Student: The target is aldoxime dehydratase from Pseudomonadota: MVRGHDNLTLIRSGQDWVEAGEEERALYFNEMLPPLQDGMDFLRDEGQALGCYSNRFVRNIDLDGNLLDIAYDIGHWRSLDKLERWAESHPTHLRIFTTFFRVIGGLSKLRLYHEVSVSDGSQQLFEYLNCHPQTGMLRDAVP

The starting minibinder is: MFILAFLEMVREMRKKEEEDGDDDDGGVRVYPVPIDFSRDGDGEAADNLERYLRYAEMYMKRIMQ

A model of the two together, with the target as the first chain:
């Protein structure tokens, strides 16, 4: 049985280009996505030293398996403070941010989804021990 | 992905909750911030976009310093 820390943080950060025209789609795929992918890969592979327990960048699919024009990152952080520190100062996020700011004038149909969940340590009793070993905190807790 | 401005907005929401005494459950708090570049009106998404852009400009100036 494992408890998380106070302020255990889950972030969902997504993009929706369903209504984007060809030029805006090109801005997303050619300009925004490369540094975004690099940063998400960095968090996936090396983020634990910064407090990122897990990070997954995903593309949505419909029930038939067809790709949708919706993607998002799901990050699981030791605390909100750790997430804020990465975002404010780490080169991988700063590159994402500066690229976004440079192309922001060309955006007209893109939608962004940001959602942060913050939980108290006392409310984090472990409930996925048995059949769900893919939870970021207890990947080794298999029945 | 472009979360500096978003996190500043989250900080504001958390401060508001503390001042209002709303937080009688120390459990899980969720802070959604939808942003829609296609909106040109008066609504939550339009207000969020405007604030988001102001904070983004603030942070960009700070990075350039």
């Amino acid at each position: 049985m494992v408890r998380g820390h106070d302020n255990l943080t889950l972030i969902r950060s997504g993009q929706d280009w369903v209504e984007a025209g060809e030029e805006e789609r090109a801005l997303y795929f050619n300009e925004m996505l490369p540094p975004l992918q690099d940063g998400m890969d960095f968090l996936r592979d090396e983020g634990q030293a910064l407090g990122c327990y897990s990070n997954r960048f995903v593309r949505n699919i419909d029930l038939d398996g067809n790709l949708l024009d919706i993607a998002y990152d799901i990050g699981h952080w030791r605390s909100l403070d750790k997430l804020e520190r990465w975002a404010e100062s780490h080169p991988t996020h700063l590159r994402i941010f500066t690229t976004f700011f440079r192309v922001i004038g060309g955006l007209s149909k893109l939608r962004l989804y940001h959602e942060v969940s913050v939980s108290d340590g006392s409310q984090q009793l472990f409930e996925y021990l048995n059949c769900h070993p893919q939870t970021g905190m207890l990947r080794d807790a298999v029945p | 992905m472009f979360i500096l401005a978003f996190l500043e907005m989250v900080r504001e929401m958390r401060k508001k909750e503390e001042e209002d005494g709303d937080d009688d459950d120390g459990g899980v708090r969720v802070y959604p911030v939808p942003i829609d570049f296609s909106r040109d009106g008066d609504g939550e998404a339009a207000d969020n976009l405007e604030r988001y852009l102001r904070y983004a400009e603030m942070y960009m100036k700070r990075i350039m310093q």

Tutor: Every structure and outcome here reflects a computational prediction of the interface, not a laboratory measurement.

Student: The first trial mutates binder glycine 27 to tryptophan, in a loop that grazes target Val118, Ser119, Asp120 and Gln123. What happens?

Tutor: The prediction is essentially unchanged, so the starting design remains the baseline, our best so far. Trp27 only brushes target Gln123, apparently finding no pocket to fill.

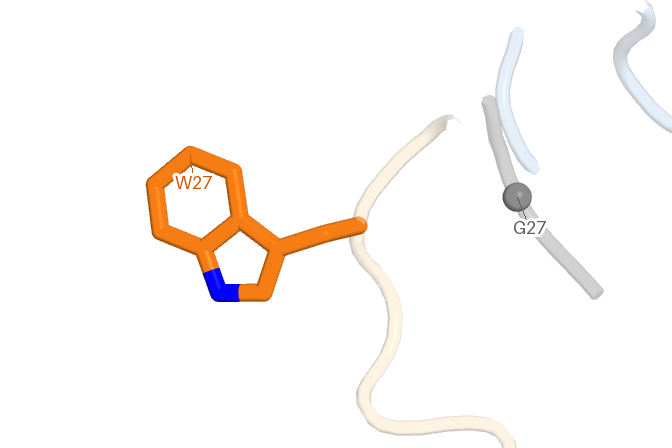
Glycine 27 to tryptophan, with no target residue close enough to draw; close-ups show old side chains gray, new ones orange and target residues blue. Each close-up shows one of several predicted models, with close polar atoms joined by dashes; only those that persist from model to model count as bonds in the text.

Student: What about arginine 29 to tyrosine with tyrosine 31 to valine? These strand residues make backbone hydrogen bonds to target Val118 and Val116, respectively.

Tutor: The pair scores below the baseline. The binder cannot be placed reliably, so neither mutation can be singled out.

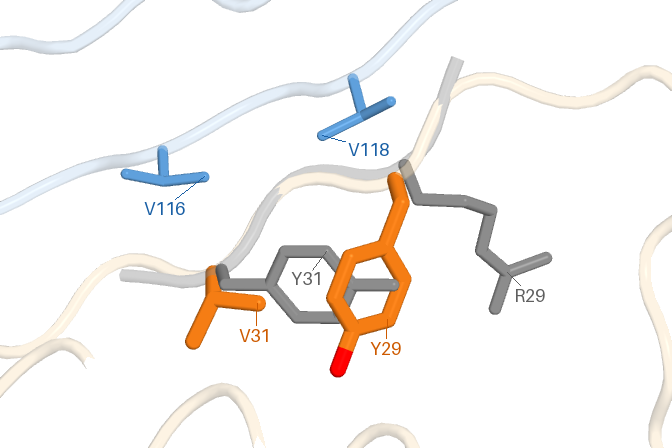
Arginine 29 to tyrosine and tyrosine 31 to valine, with target Val116 and Val118.

Student: And methionine 1 to tyrosine? Met1 touches target Gln15, Met32 and Leu36, and its backbone hydrogen-bonds to Ser13 and His93.

Tutor: The predicted effect is negative, and the pose is uncertain. Perhaps a rigid ring fits less readily than flexible methionine.

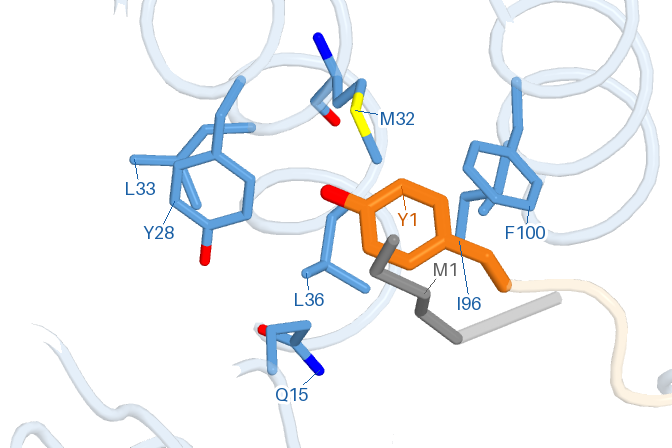
Methionine 1 to tyrosine, near target Gln15, Met32 and Leu36.

Student: Ile35, in the binder's strand, pairs its backbone with target Leu112. How does isoleucine 35 to glutamine fare?

Tutor: It comes out far behind in the prediction, without a dependable pose. Glutamine offers the same backbone groups, so isoleucine's hydrophobicity or preference for strands may be what matters.

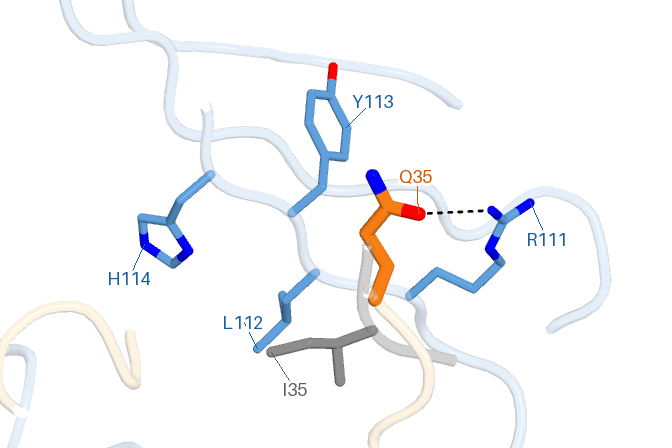
Isoleucine 35 to glutamine, beside target Arg111 through His114.

Student: Suppose methionine 1 to tyrosine is combined with tyrosine 59 to phenylalanine, where the binder's second helix meets target Phe97.

Tutor: That gives a predicted loss and an unresolved placement. Tyr1 alone did likewise, so we learn little about Phe59.

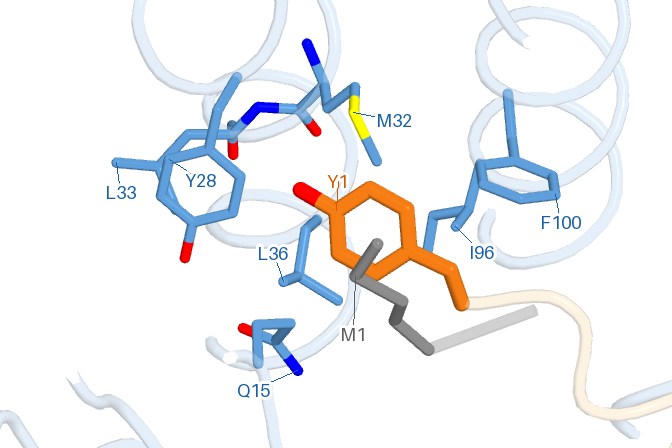
Methionine 1 to tyrosine in the paired trial, near target Met32, Leu36 and Phe100.

Student: Leu4, in the binder's first helix, rests against target Ala87, Glu88, His93 and Phe97. What does leucine 4 to alanine do?

Tutor: It scores level with the baseline and is not kept. Ala4 just skims target Ala87 and His93, suggesting that leucine's bulk is dispensable.

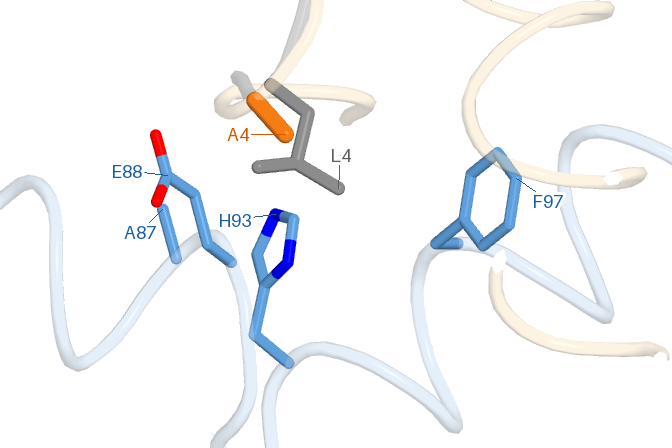
Leucine 4 to alanine, with target Ala87, Glu88, His93 and Phe97.

Student: Next come serine 38 to aspartate and tyrosine 59 to tryptophan. Loop residue Ser38 has a backbone hydrogen bond to target Ser108, while Tyr59 touches target Phe97.

Tutor: The modelled interaction gets much stronger, and both mutations enter the baseline. Asp38 keeps the backbone bond and adds a salt bridge to target Lys109, while Trp59 spans target Phe97 and Glu88. Complementary charge and a broader ring could each help, but their shares cannot be separated.

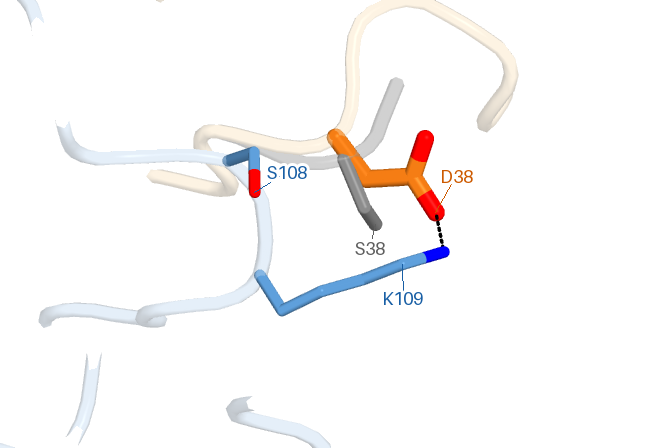
Serine 38 to aspartate, with target Ser108 and Lys109.

Student: On that baseline, what about leucine 7 to glutamate? Leu7 sits in the first helix against target Glu84.

Tutor: The prediction hardly moves, so Leu7 stays. Glu7 touches target Leu83 and Glu84 and hydrogen-bonds to His114. Repulsion from Glu84 may cancel that bond's benefit.

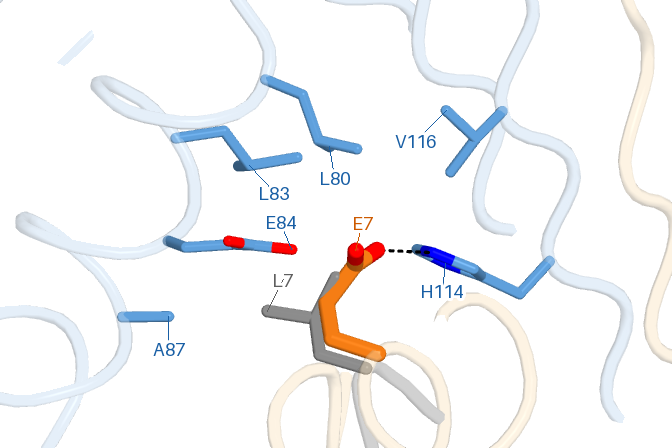
Leucine 7 to glutamate, near target Leu83, Glu84 and His114.

Student: And leucine 4 to phenylalanine, at the position contacting target Ala87, Glu88, His93 and Phe97?

Tutor: A large predicted loss follows. Phe4 retains only target Ala87 and Glu88, and contacts shift around binder Met1 and Phe2. Since alanine was tolerated, crowding seems likelier than the missing contacts to be responsible.

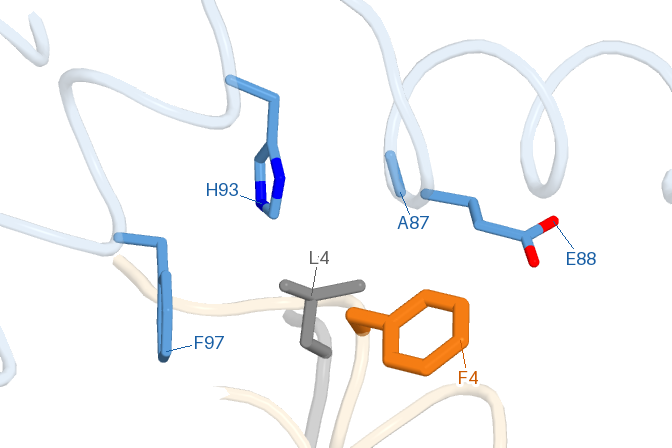
Leucine 4 to phenylalanine, with target Ala87, Glu88, His93 and Phe97.

Student: Consider phenylalanine 37 to tyrosine with tyrosine 52 to leucine. Loop residue Phe37 nestles among target Phe100, Ile104, Leu107, Ser108, Leu110 and Leu112. Tyr52, in the second helix, touches target Phe100 and Leu112 and hydrogen-bonds to His114.

Tutor: Together they score far below the baseline, with no trustworthy pose. One puts a hydroxyl in oily surroundings and the other removes a hydrogen-bonding ring, so either could hurt.

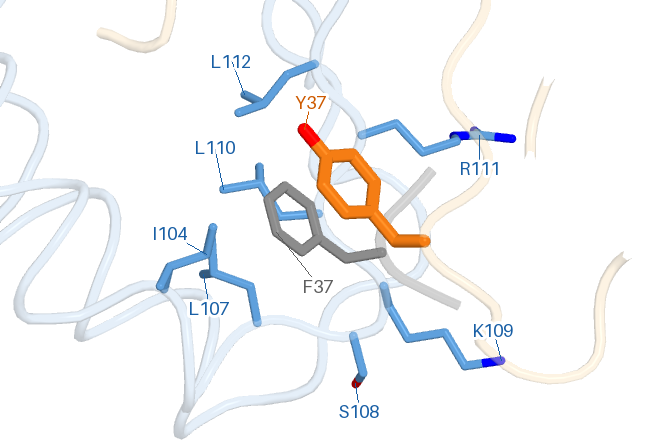
Phenylalanine 37 to tyrosine, near target Ile104, Leu107, Leu110 and Leu112.

Student: What of leucine 7 to isoleucine, again beside target Glu84?

Tutor: The modelled interaction gets much weaker. Ile7 touches target Leu83 and Glu84, while binder Ile3 loses its backbone bond to target His93. Unlike leucine and glutamate, isoleucine branches next to the backbone, which may sit poorly in this helix.

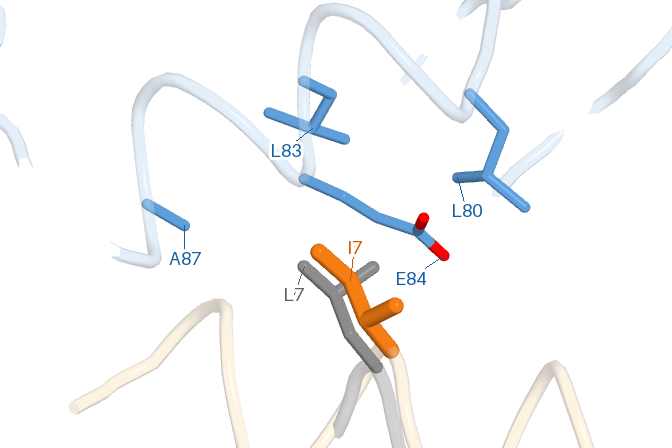
Leucine 7 to isoleucine, with target Leu80, Leu83, Glu84 and Ala87.

Student: Met60, in the binder's second helix, lies across target Phe97, Thr98 and Phe101. How about methionine 60 to glutamate?

Tutor: The predicted effect is neutral, and Met60 stays. Glu60 still reaches both target phenylalanines, perhaps through its hydrocarbon stem.

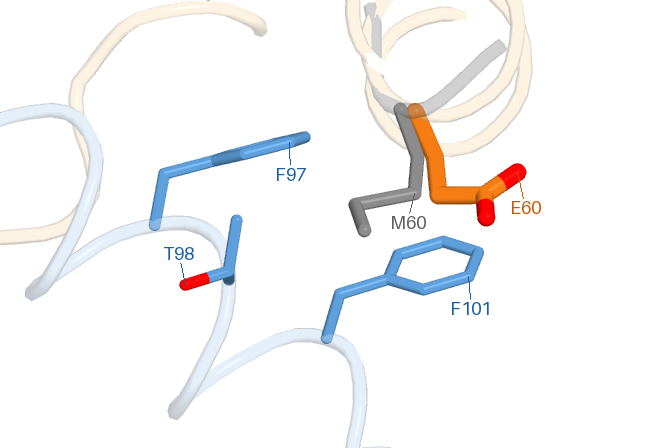
Methionine 60 to glutamate, with target Phe97, Thr98 and Phe101.

Student: Now take leucine 7 to tyrosine with methionine 60 to phenylalanine, changing the residues against target Glu84 and against Phe97, Thr98 and Phe101.

Tutor: This falls far behind in the prediction. Either ring might crowd the interface, but the pose is too doubtful to tell.

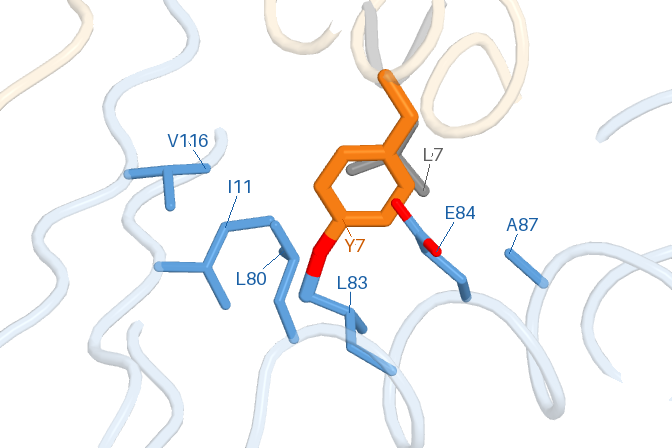
Leucine 7 to tyrosine, near target Leu83, Glu84 and Val116.

Student: And leucine 7 to tyrosine, by target Glu84, with glycine 27 to aspartate? Gly27 now makes a backbone hydrogen bond to target Asp120.

Tutor: The predicted effect is strongly negative, and placement is unreliable. Tyr7 is a suspect, being shared with the previous trial, but Asp27 could also repel target Asp120.

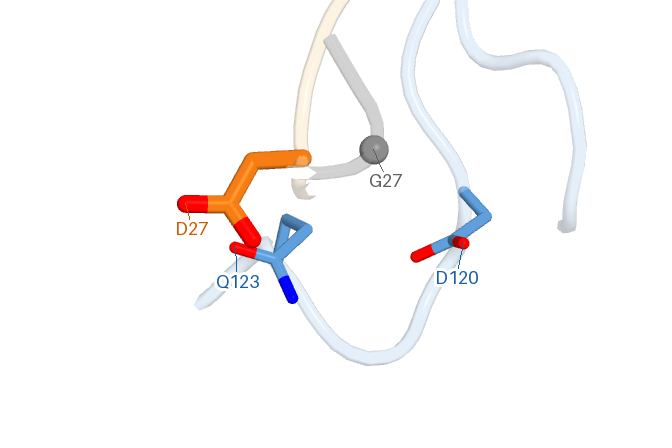
Glycine 27 to aspartate, overlaid on the baseline pose near target Asp120 and Gln123.

Student: What does phenylalanine 37 to tyrosine do alone, in the target's pocket around Phe100, Ile104 and Leu110?

Tutor: It scores far below the baseline. Tyr37 keeps the backbone bond to target Leu110 but no longer nestles against that residue. Burying the hydroxyl is probably costly, and this mutation could by itself account for the earlier result with Leu52.

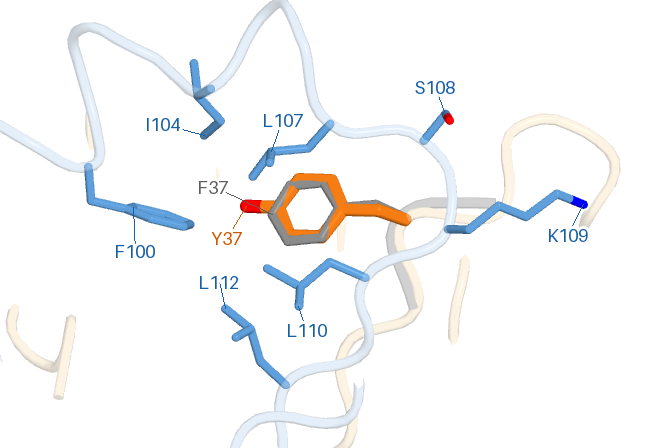
Phenylalanine 37 to tyrosine, among target Phe100, Ile104, Leu110 and Leu112.

Student: How about tyrosine 31 to isoleucine with methionine 60 to lysine? Tyr31 touches and backbone-pairs with target Val116, and Met60 covers target Phe97, Thr98 and Phe101.

Tutor: The predicted loss is large. Ile31 preserves the Val116 contacts, whereas Lys60 retains only target Phe101. Reduced coverage might matter, though neither mutation is isolated, and glutamate shows that position 60 can accept a charge.

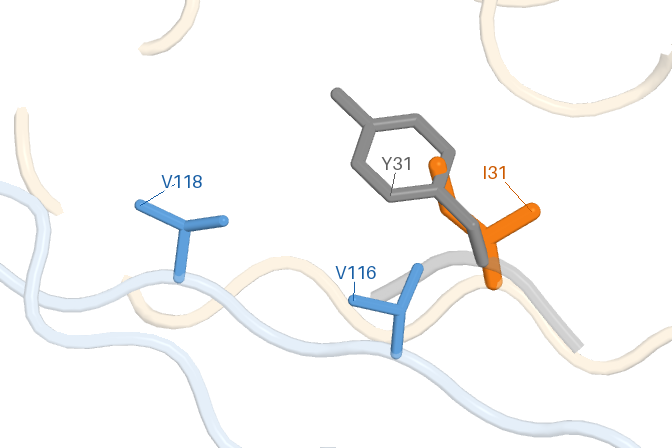
Tyrosine 31 to isoleucine, with target Val116 and Val118.

Student: Pro34, in the binder's strand, only grazes target Leu112 and His114. What follows from proline 34 to phenylalanine?

Tutor: A predicted gain, so Phe34 joins the baseline. Its ring lies against target Arg111 and Tyr113, and binder Ile35 now presses against target Leu112. Aromatic rings suit arginine and tyrosine neighbours, and removing proline may also relax the strand.

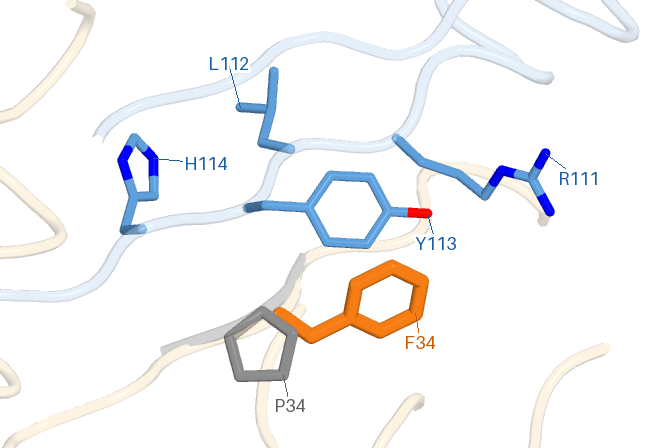
Proline 34 to phenylalanine, with target Arg111 through His114.

Student: And isoleucine 3 to tyrosine? Ile3, in the first helix, touches target Ile11, Leu83, Ala87 and His93, with a backbone bond to His93.

Tutor: It comes out behind in the prediction. Tyr3 reaches target Ser13 and Trp86 and hydrogen-bonds to Asp73, but binder Met1, Phe2 and Val10 each give up a contact. The larger ring may displace its neighbours.

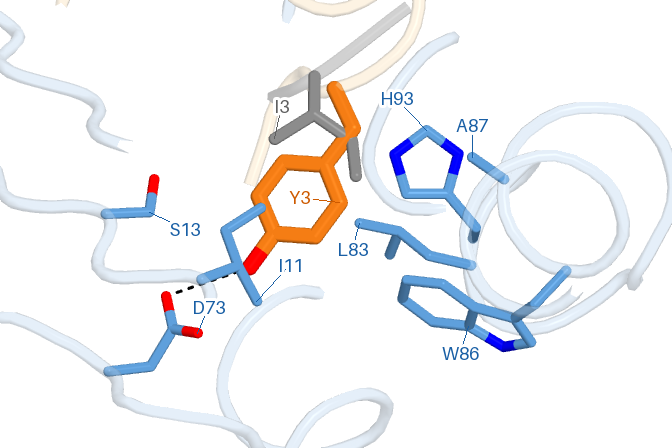
Isoleucine 3 to tyrosine, near target Ile11, Asp73, Trp86 and His93.

Student: Which design is best overall?

Tutor: The one carrying Phe34, Asp38 and Trp59, which scores far above the start and has a confidently predicted interface: MFILAFLEMVREMRKKEEEDGDDDDGGVRVYPVFIDFDRDGDGEAADNLERYLRYAEMWMKRIMQ

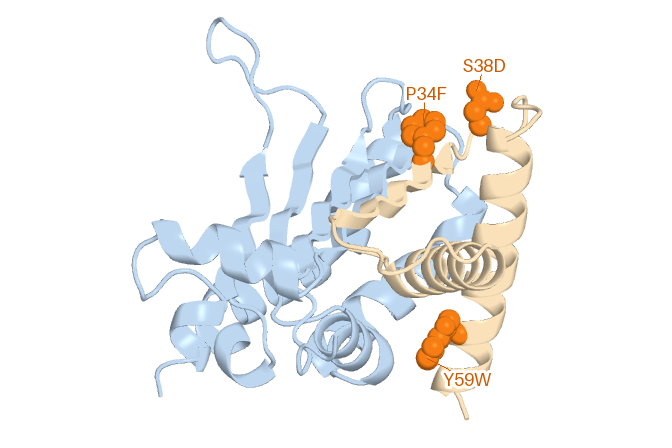
The final complex, with the target pale blue, the binder pale orange and mutated side chains as orange spheres.

Student: What does this target want from a binder?

Tutor: The predictions favor a strand whose backbone pairs with target Leu112, His114, Val116 and Val118, with an aromatic at binder position 34 and isoleucine at 35. The following loop needs phenylalanine at 37 for the target's hydrophobic pocket. Asp38, facing target Lys109, and Trp59, against target Phe97, are favored as a pair.

Binder Met1, Phe2 and Ile3 supply hydrophobic packing, Arg11 forms salt bridges with target Glu84 and Glu88, and the second helix covers target Phe97, Phe100 and Phe101. Binder position 4 tolerates alanine, and 7 and 60 tolerate glutamate, without predicted benefit.

The predictions argue against rings at binder positions 1, 3 and 4, isoleucine at 7, glutamine at 35 and a hydroxyl on the ring at 37.